User: A glutamate on a helix, flanked by lysine and arginines, marks this site on a bacterial HicB-like antitoxin domain. The binder is a nanobody, numbered sequentially.

Target: MIKEKQQFKVIIEQDADGLFVASVPSLPGCHTQAKTIAELKKRVREAISLCLEVAQTDPQYRKKLELFAYEPNFLGLDLVTV

Starting nanobody: EVQLVESGGGLVQTGDSLRLSCAASGSSSPFSDAAWFRQAPGKQRELVARVDFAGNAEYADFAKVRFTISRDTAKQTVYLQMSSLRPEDTAVYYCAVALEGRTYWGQGTQVTVSS

Backbone model:
Amino acid sequence: MIKEKQQFKVIIEQDADGLFVASVPSLPGCHTQAKTIAELKKRVREAISLCLEVAQTDPQYRKKLELFAYEPNFLGLDLVTV
Amino acid sequence: EVQLVESGGGLVQTGDSLRLSCAASGSSSPFSDAAWFRQAPGKQRELVARVDFAGNAEYADFAKVRFTISRDTAKQTVYLQMSSLRPEDTAVYYCAVALEGRTYWGQGTQVTVSS
């Protein structure tokens, strides 16, 4: 590989109005929304792009990234009946 | 294609206010996030403020009290209201807009604050 591409985990949720919301746990403040998943994926990519620009120029944001450096591995969701 | 036009800069006195504007053209898609950066001569570019898709803002410490970032999605425009300007605010101010799957940068607008 000539250059390693960065990957970011994205949490995608749908709100009560049917709007899709994305957040990026490793990038504080990185979130967006859209009416479709296709548009959401495009918009989350552009939101990530701007967060990376901020990380290059802002030491305070880089410090926040160190605090969010660890992410638990996602293994799944389950339902428990009570 | 996507173009960003910054305006509102200029020469002002210490204590003055300015409102910078950054209008995106060439796309009908709403931008997700936007930010203002600045670069003084001989210094690295630094974040001033950023605003997300919902209008939530975050500020650098020097800007927290004196500057306000806002957006007008209908006009595809992001603003920076600067108050109580000081000579150390002298810099070229750049907008950055997250749009069309990437970040676009403006050409910069000069702000000069004389004492």

Where does the nanobody sit?

Expert: All structures and outcomes here are computed by a model, not measured. That glutamate is the target's E46. CDR1 and CDR3 gather around it, the framework covers the helix further along, and CDR2 reaches the target's strand at H31 to Q33.

User: What about P to Q at position 30, A to L at 35 and T to Q at 103?

Expert: In CDR1, P30 grazes the target's R43 and A35 rests on its L50. T103 in CDR3 hydrogen-bonds to the target's S49 and L50 backbone and lies against its E53. The mutant comes out far behind in the prediction, with no reliable placement. Larger side chains may crowd the helix.

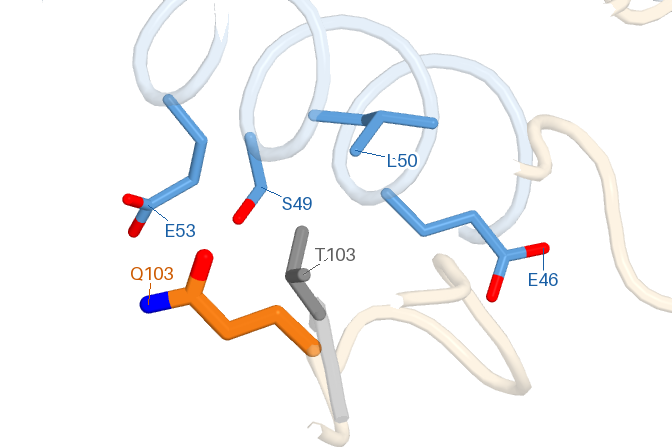
T to Q at position 103, overlaid on the starting pose near the target's E46, S49, L50 and E53, with the old side chain gray, the new orange and target residues blue. Each close-up shows one of several predicted models, with close polar atoms joined by dashes; the description keeps to bonds found in a majority of the models.

User: And D to N at position 52 with L to M at 99?

Expert: D52 in CDR2 touches and hydrogen-bonds to the target's H31, while L99 in CDR3 bonds through its backbone to the target's E46. The pair is predicted to be helpful and gives the new working design. N52 bonds to that histidine's backbone, but M99 only brushes the glutamate. The binder's F53 also leaves the target's T32 and Q33, and its A98 leaves the target's L50, so the contacts do not explain the gain.

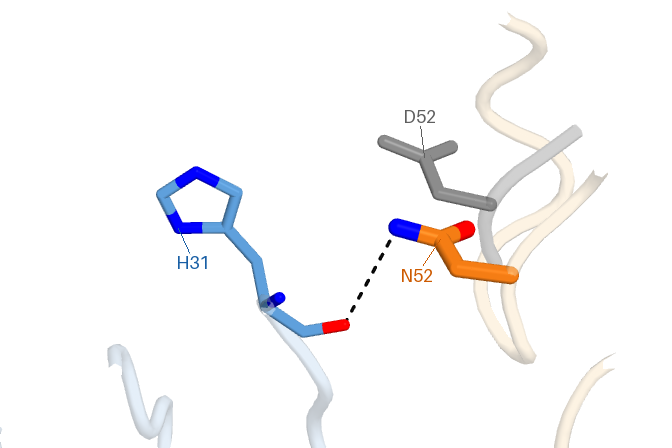
D to N at position 52, beside the target's H31.

User: How about F to Y at position 53 and T to E at 103?

Expert: F53 in CDR2 now leans on the target's R43, and T103 keeps its hydrogen bonds to the helix. These substitutions are predicted to be severely damaging, leaving the pose uncertain. A glutamate at 103 might be repelled by the target's E53, though the tyrosine could contribute.

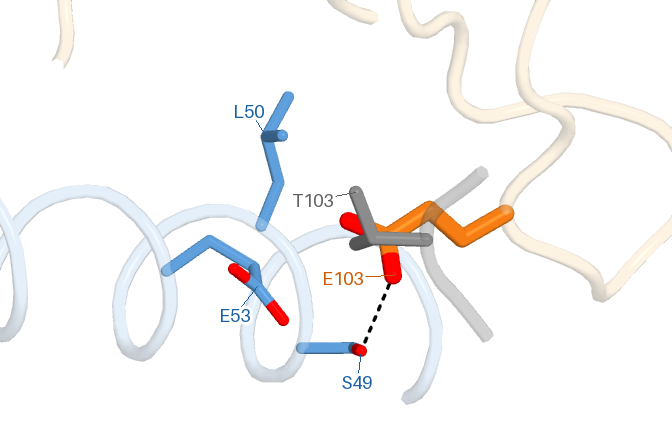
T to E at position 103, near the target's S49, L50 and E53.

User: Suppose we take M to L at position 99 and E to L at 100?

Expert: M99 skims the target's E46, to which the backbone of the binder's E100 bonds. This is expected to hurt badly, and no dependable pose emerges. The starting design docks with L99, so suspicion falls on position 100, where leucine may suit the charged surroundings poorly.

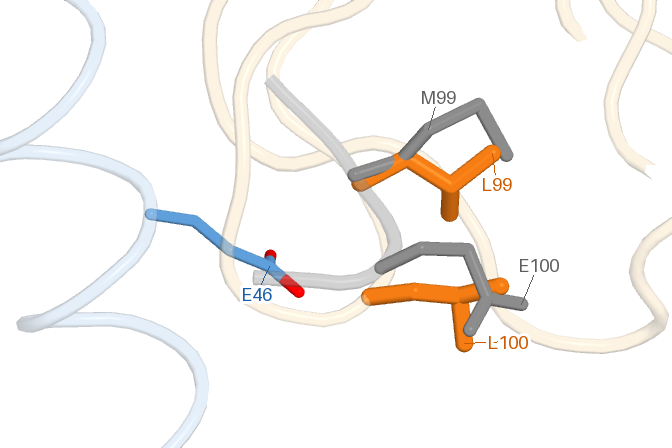
M to L at position 99 and E to L at 100, beside the target's E46.

User: What of A to V at position 35 with E to Y at 100?

Expert: A35 sits against the target's L50, and E100 has its backbone bond to the target's E46. The prediction puts this mutant far behind, without a settled position. Valine may be too bulky, or tyrosine may disturb CDR3.

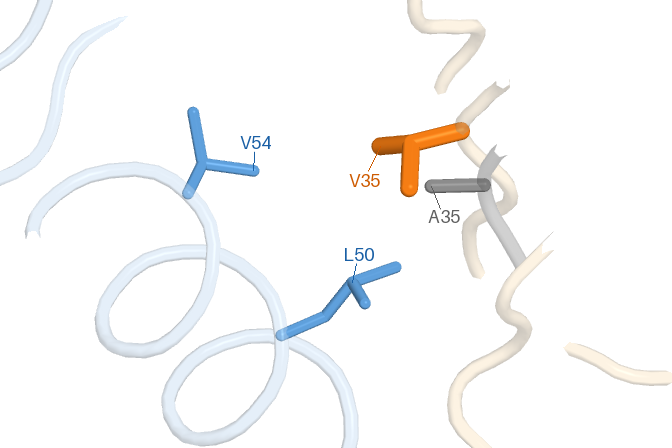
A to V at position 35, near the target's L50 and V54.

User: And S to Y at position 32 with F to S at 53?

Expert: S32 in CDR1 hydrogen-bonds to the target's E46, and both it and F53 touch the target's R43. The combination is predicted to be very harmful. Y32 contacts and bonds to that arginine, while S53 does likewise with the target's T32. These bonds apparently cannot replace the one to the glutamate or the phenylalanine's nonpolar surface.

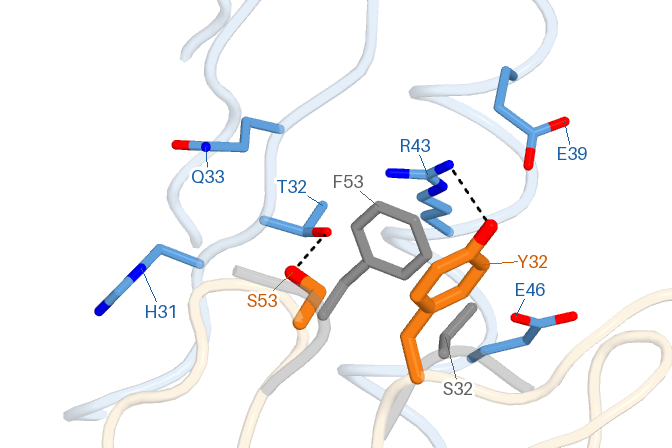
S to Y at position 32 and F to S at 53, among the target's H31, T32, Q33, R43 and E46.

User: How do S to D at position 29 and A to M at 54 fare?

Expert: S29 in CDR1 hydrogen-bonds to the target's K42, and A54 in CDR2 touches its Q33. This mutant comes out ahead in the prediction and becomes the working design. D29 forms a salt bridge with the lysine, M54 stretches across the target's H31, T32 and Q33, and the binder's F53 regains contact with that glutamine. Charge pairing and fuller coverage of the strand could both contribute.

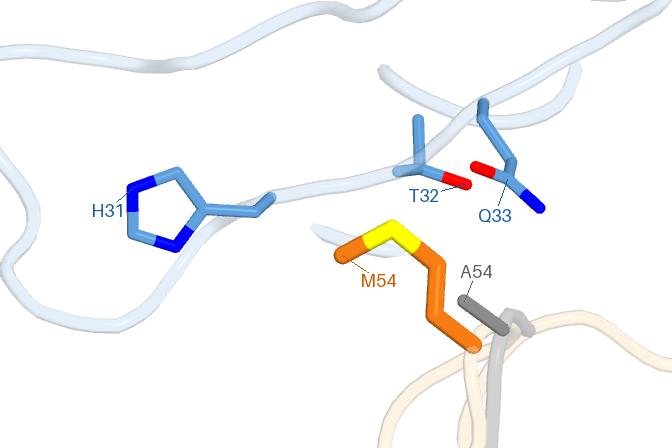
A to M at position 54, beside the target's H31, T32 and Q33.

User: What about M to A at position 54 and M to L at 99?

Expert: M54 spans the target's strand, while M99 hardly meets its E46. Together the substitutions are expected to hurt greatly. A54 just reaches the target's Q33, and L99 stays marginal. Lost strand coverage is the likelier cause, though it is not isolated.

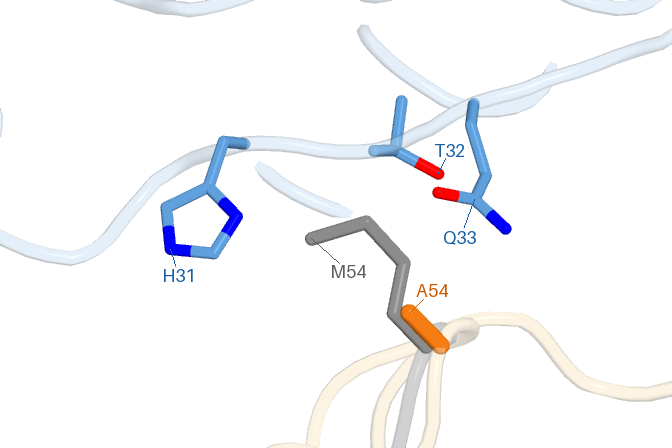
M to A at position 54, beside the target's H31, T32 and Q33.

User: And D to Y at position 29 with S to V at 32?

Expert: D29 pairs with the target's K42, and S32 touches and bonds to its E46. The change is predicted to be highly damaging, and the model cannot place the nanobody reliably. Tyrosine lacks the charge and valine the hydroxyl, which may leave CDR1 unanchored.

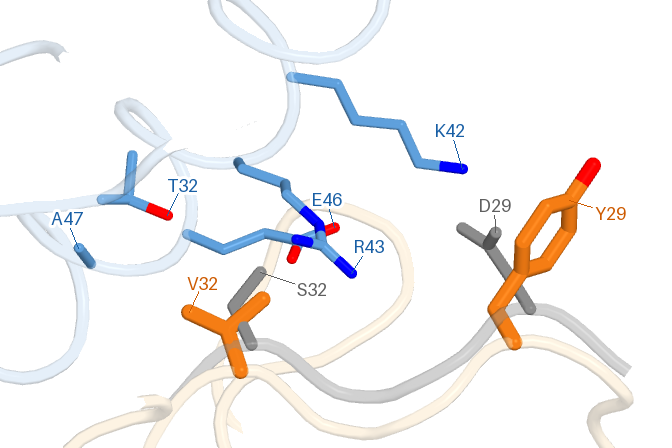
D to Y at position 29 and S to V at 32, near the target's K42, R43 and E46.

User: Consider D to E at position 33, F to D at 53 and A to I at 98.

Expert: D33 in CDR1 lies against the target's A47 and L50, F53 against its Q33 and R43, and A98 in CDR3 against its E46. The mutant falls far behind in the prediction, with its docking unresolved. Extra bulk against the helix or lost nonpolar contact at 53 could be responsible.

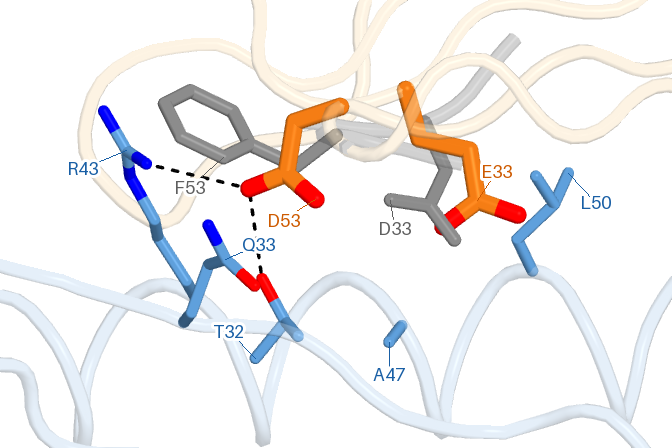
D to E at position 33 and F to D at 53, near the target's T32, Q33, R43, A47 and L50.

User: What happens with D to V at position 29, G to E at 101 and T to V at 103?

Expert: D29 holds the target's K42, G101 in CDR3 makes a backbone bond to its E46, and T103 bonds to its S49 and L50. The set is predicted to be harmful. V29 has no lasting contact, and V103 touches the target's S49, L50 and E53 without hydrogen bonds. E101 keeps the backbone bond, leans on the target's K42 and forms a salt bridge with its R45. The losses probably outweigh that addition.

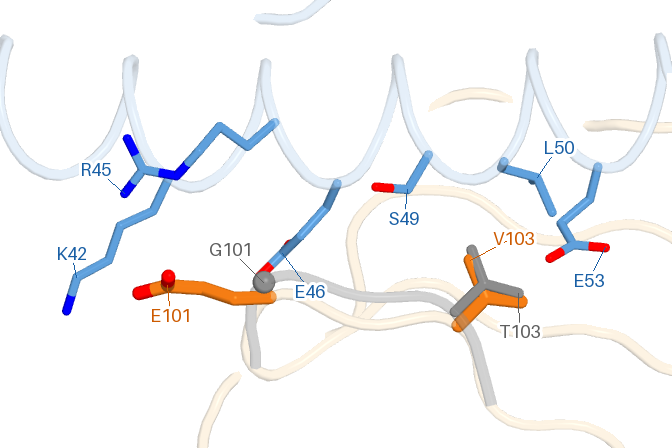
G to E at position 101 and T to V at 103, along the target's K42, R45, E46, S49, L50 and E53.

User: And S to R at position 32, A to V at 96 and M to K at 99?

Expert: S32 bonds to the target's E46, which M99 brushes, and A96 in CDR3 grazes the target's L50. This mutant is expected to hurt a great deal. R32 presses against the target's R43, suggesting charge repulsion. V96 meets the leucine and K99 stays peripheral. The binder's T103 and F53 gain some contacts, but its A35 loses the target's L50, its F53 the target's R43, and its R50 a bond to the target's P28 backbone.

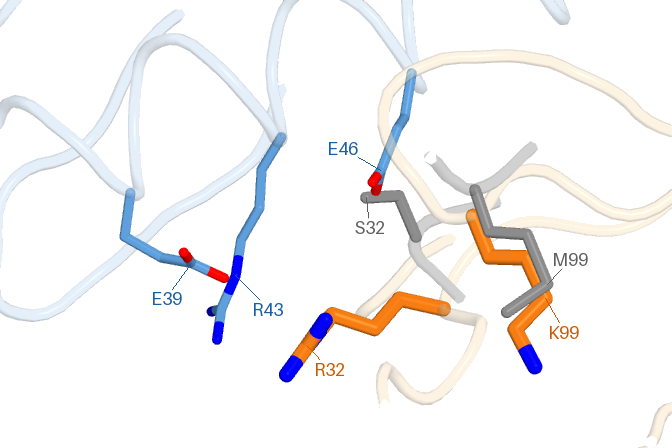
S to R at position 32 and M to K at 99, near the target's E39, R43 and E46.

User: How about F to V at position 53, G to D at 55 and G to E at 101?

Expert: F53 touches the target's Q33 and R43, G55 in CDR2 has no consistent partner, and G101 has its backbone bond to the target's E46. The trio is predicted to be advantageous and is carried forward as the working design. V53 fits against the target's T32 and R43, D55 stays free, and the binder's S32 sits less snugly on the glutamate. E101 keeps the backbone bond and again engages the target's K42 and R45, a plausible source of gain now that D29 and T103 remain.

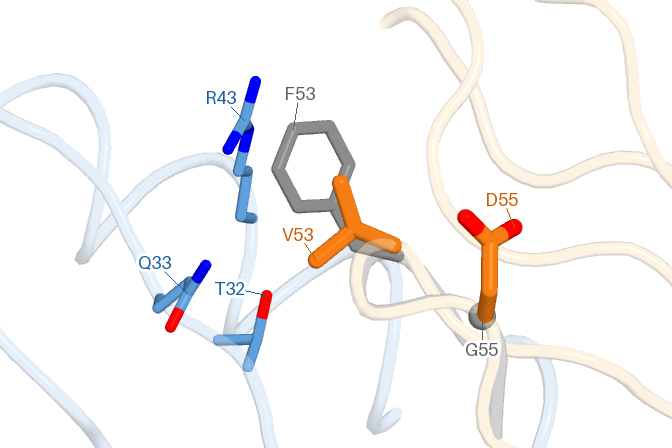
F to V at position 53 and G to D at 55, near the target's T32, Q33 and R43.

User: What of R to N at position 50 with M to L at 54?

Expert: R50 in CDR2 bonds to the target's P28 backbone, and M54 covers its strand. In the prediction this mutant comes out far behind. N50 merely grazes the target's V54, and the binder's V53 loses the target's T32. L54 retains methionine's partners, so the arginine's missing reach seems the likelier cause.

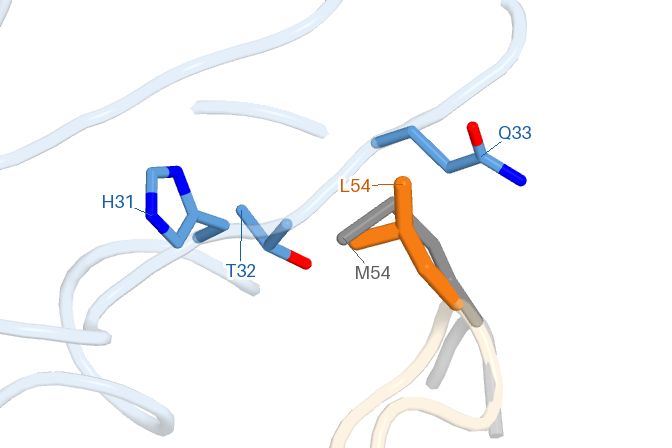
M to L at position 54, beside the target's H31, T32 and Q33.

User: And S to N at position 32 with E to K at 101?

Expert: S32 bonds to the target's E46, and E101 engages its K42, R45 and E46. These substitutions are predicted to be very harmful, and no trustworthy pose results. Lysine would bring positive charge to a positive patch, and asparagine may not fit where serine does.

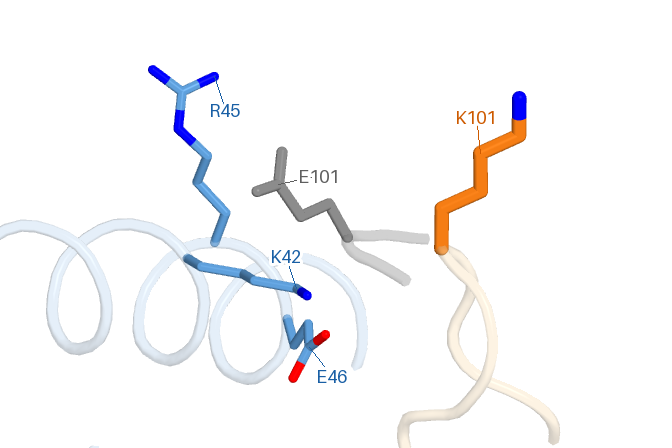
E to K at position 101, near the target's K42, R45 and E46.

User: Suppose we take D to W at position 33, N to L at 52 and M to K at 99?

Expert: D33 rests on the target's A47 and L50, while N52 and M99 now only skim its H31 and E46, respectively. A large setback is expected, with no clear placement. Tryptophan may be too big against the helix, though the other substitutions could matter.

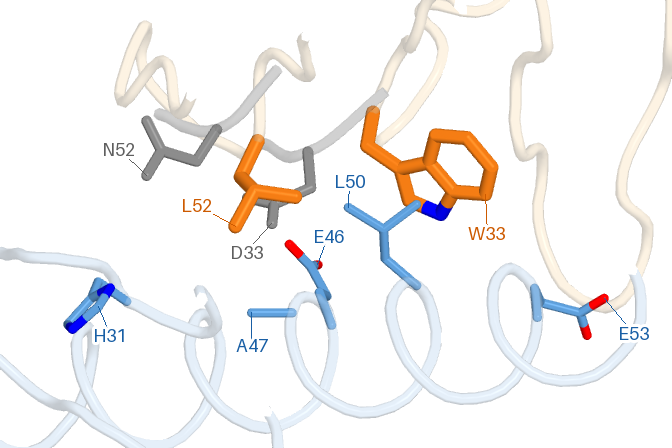
D to W at position 33 and N to L at 52, near the target's H31, E46, A47, L50 and E53.

User: What about N to P at position 52 and R to S at 102?

Expert: N52 lightly touches the target's H31, and R102 in CDR3 its E46 and S49. The pair is predicted to be severely damaging, and the pose becomes unreliable. Such faint contacts do not explain this, though proline might distort CDR2.

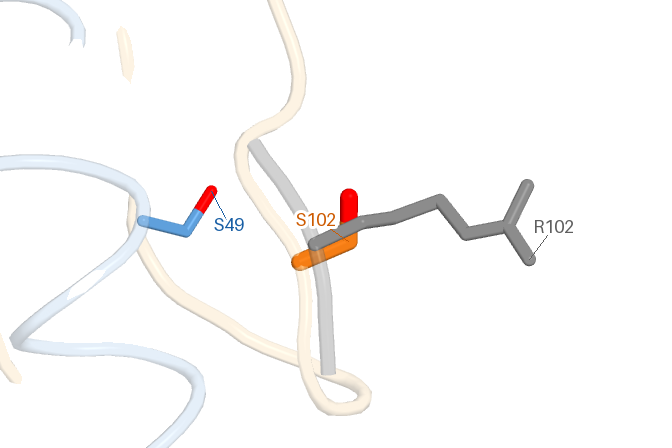
R to S at position 102, beside the target's S49.

User: Which design is best overall?

Expert: It is the working design carrying D29, N52, V53, M54, D55, M99 and E101. It comes out far ahead of the start in the prediction, with moderate confidence in its interface.

Final nanobody: EVQLVESGGGLVQTGDSLRLSCAASGSSDPFSDAAWFRQAPGKQRELVARVNVMDNAEYADFAKVRFTISRDTAKQTVYLQMSSLRPEDTAVYYCAVAMEERTYWGQGTQVTVSS

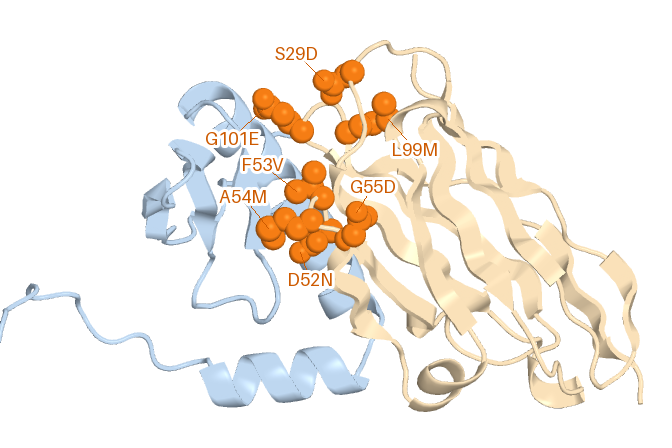
The final complex, with the target pale blue, the binder pale orange and side chains that differ from the start as orange spheres.

User: What does this target want from a binder?

Expert: No substitution appears alone, so the lessons are inferences. The predictions favor acidic residues at binder positions 29 and 101, facing the target's K42 and R45, although D29 also lies near the like-charged target E46. That glutamate takes hydrogen bonds from the binder's S32 and its backbone at 100 and 101. They favor a small hydroxyl-bearing side chain at 103, and compact residues at 33, 35 and 98 against the helix.

In CDR2 they favor a long arginine at 50 and nonpolar residues at 53 and 54, with methionine spanning the strand. The framework's F37, L47 and W105, unchanged throughout, cover the target's E53 to D58. The predictions argue against crowding the helix, replacing the binder's S32, E100 or T103, and placing positive charge near the target's K42, R43 and R45.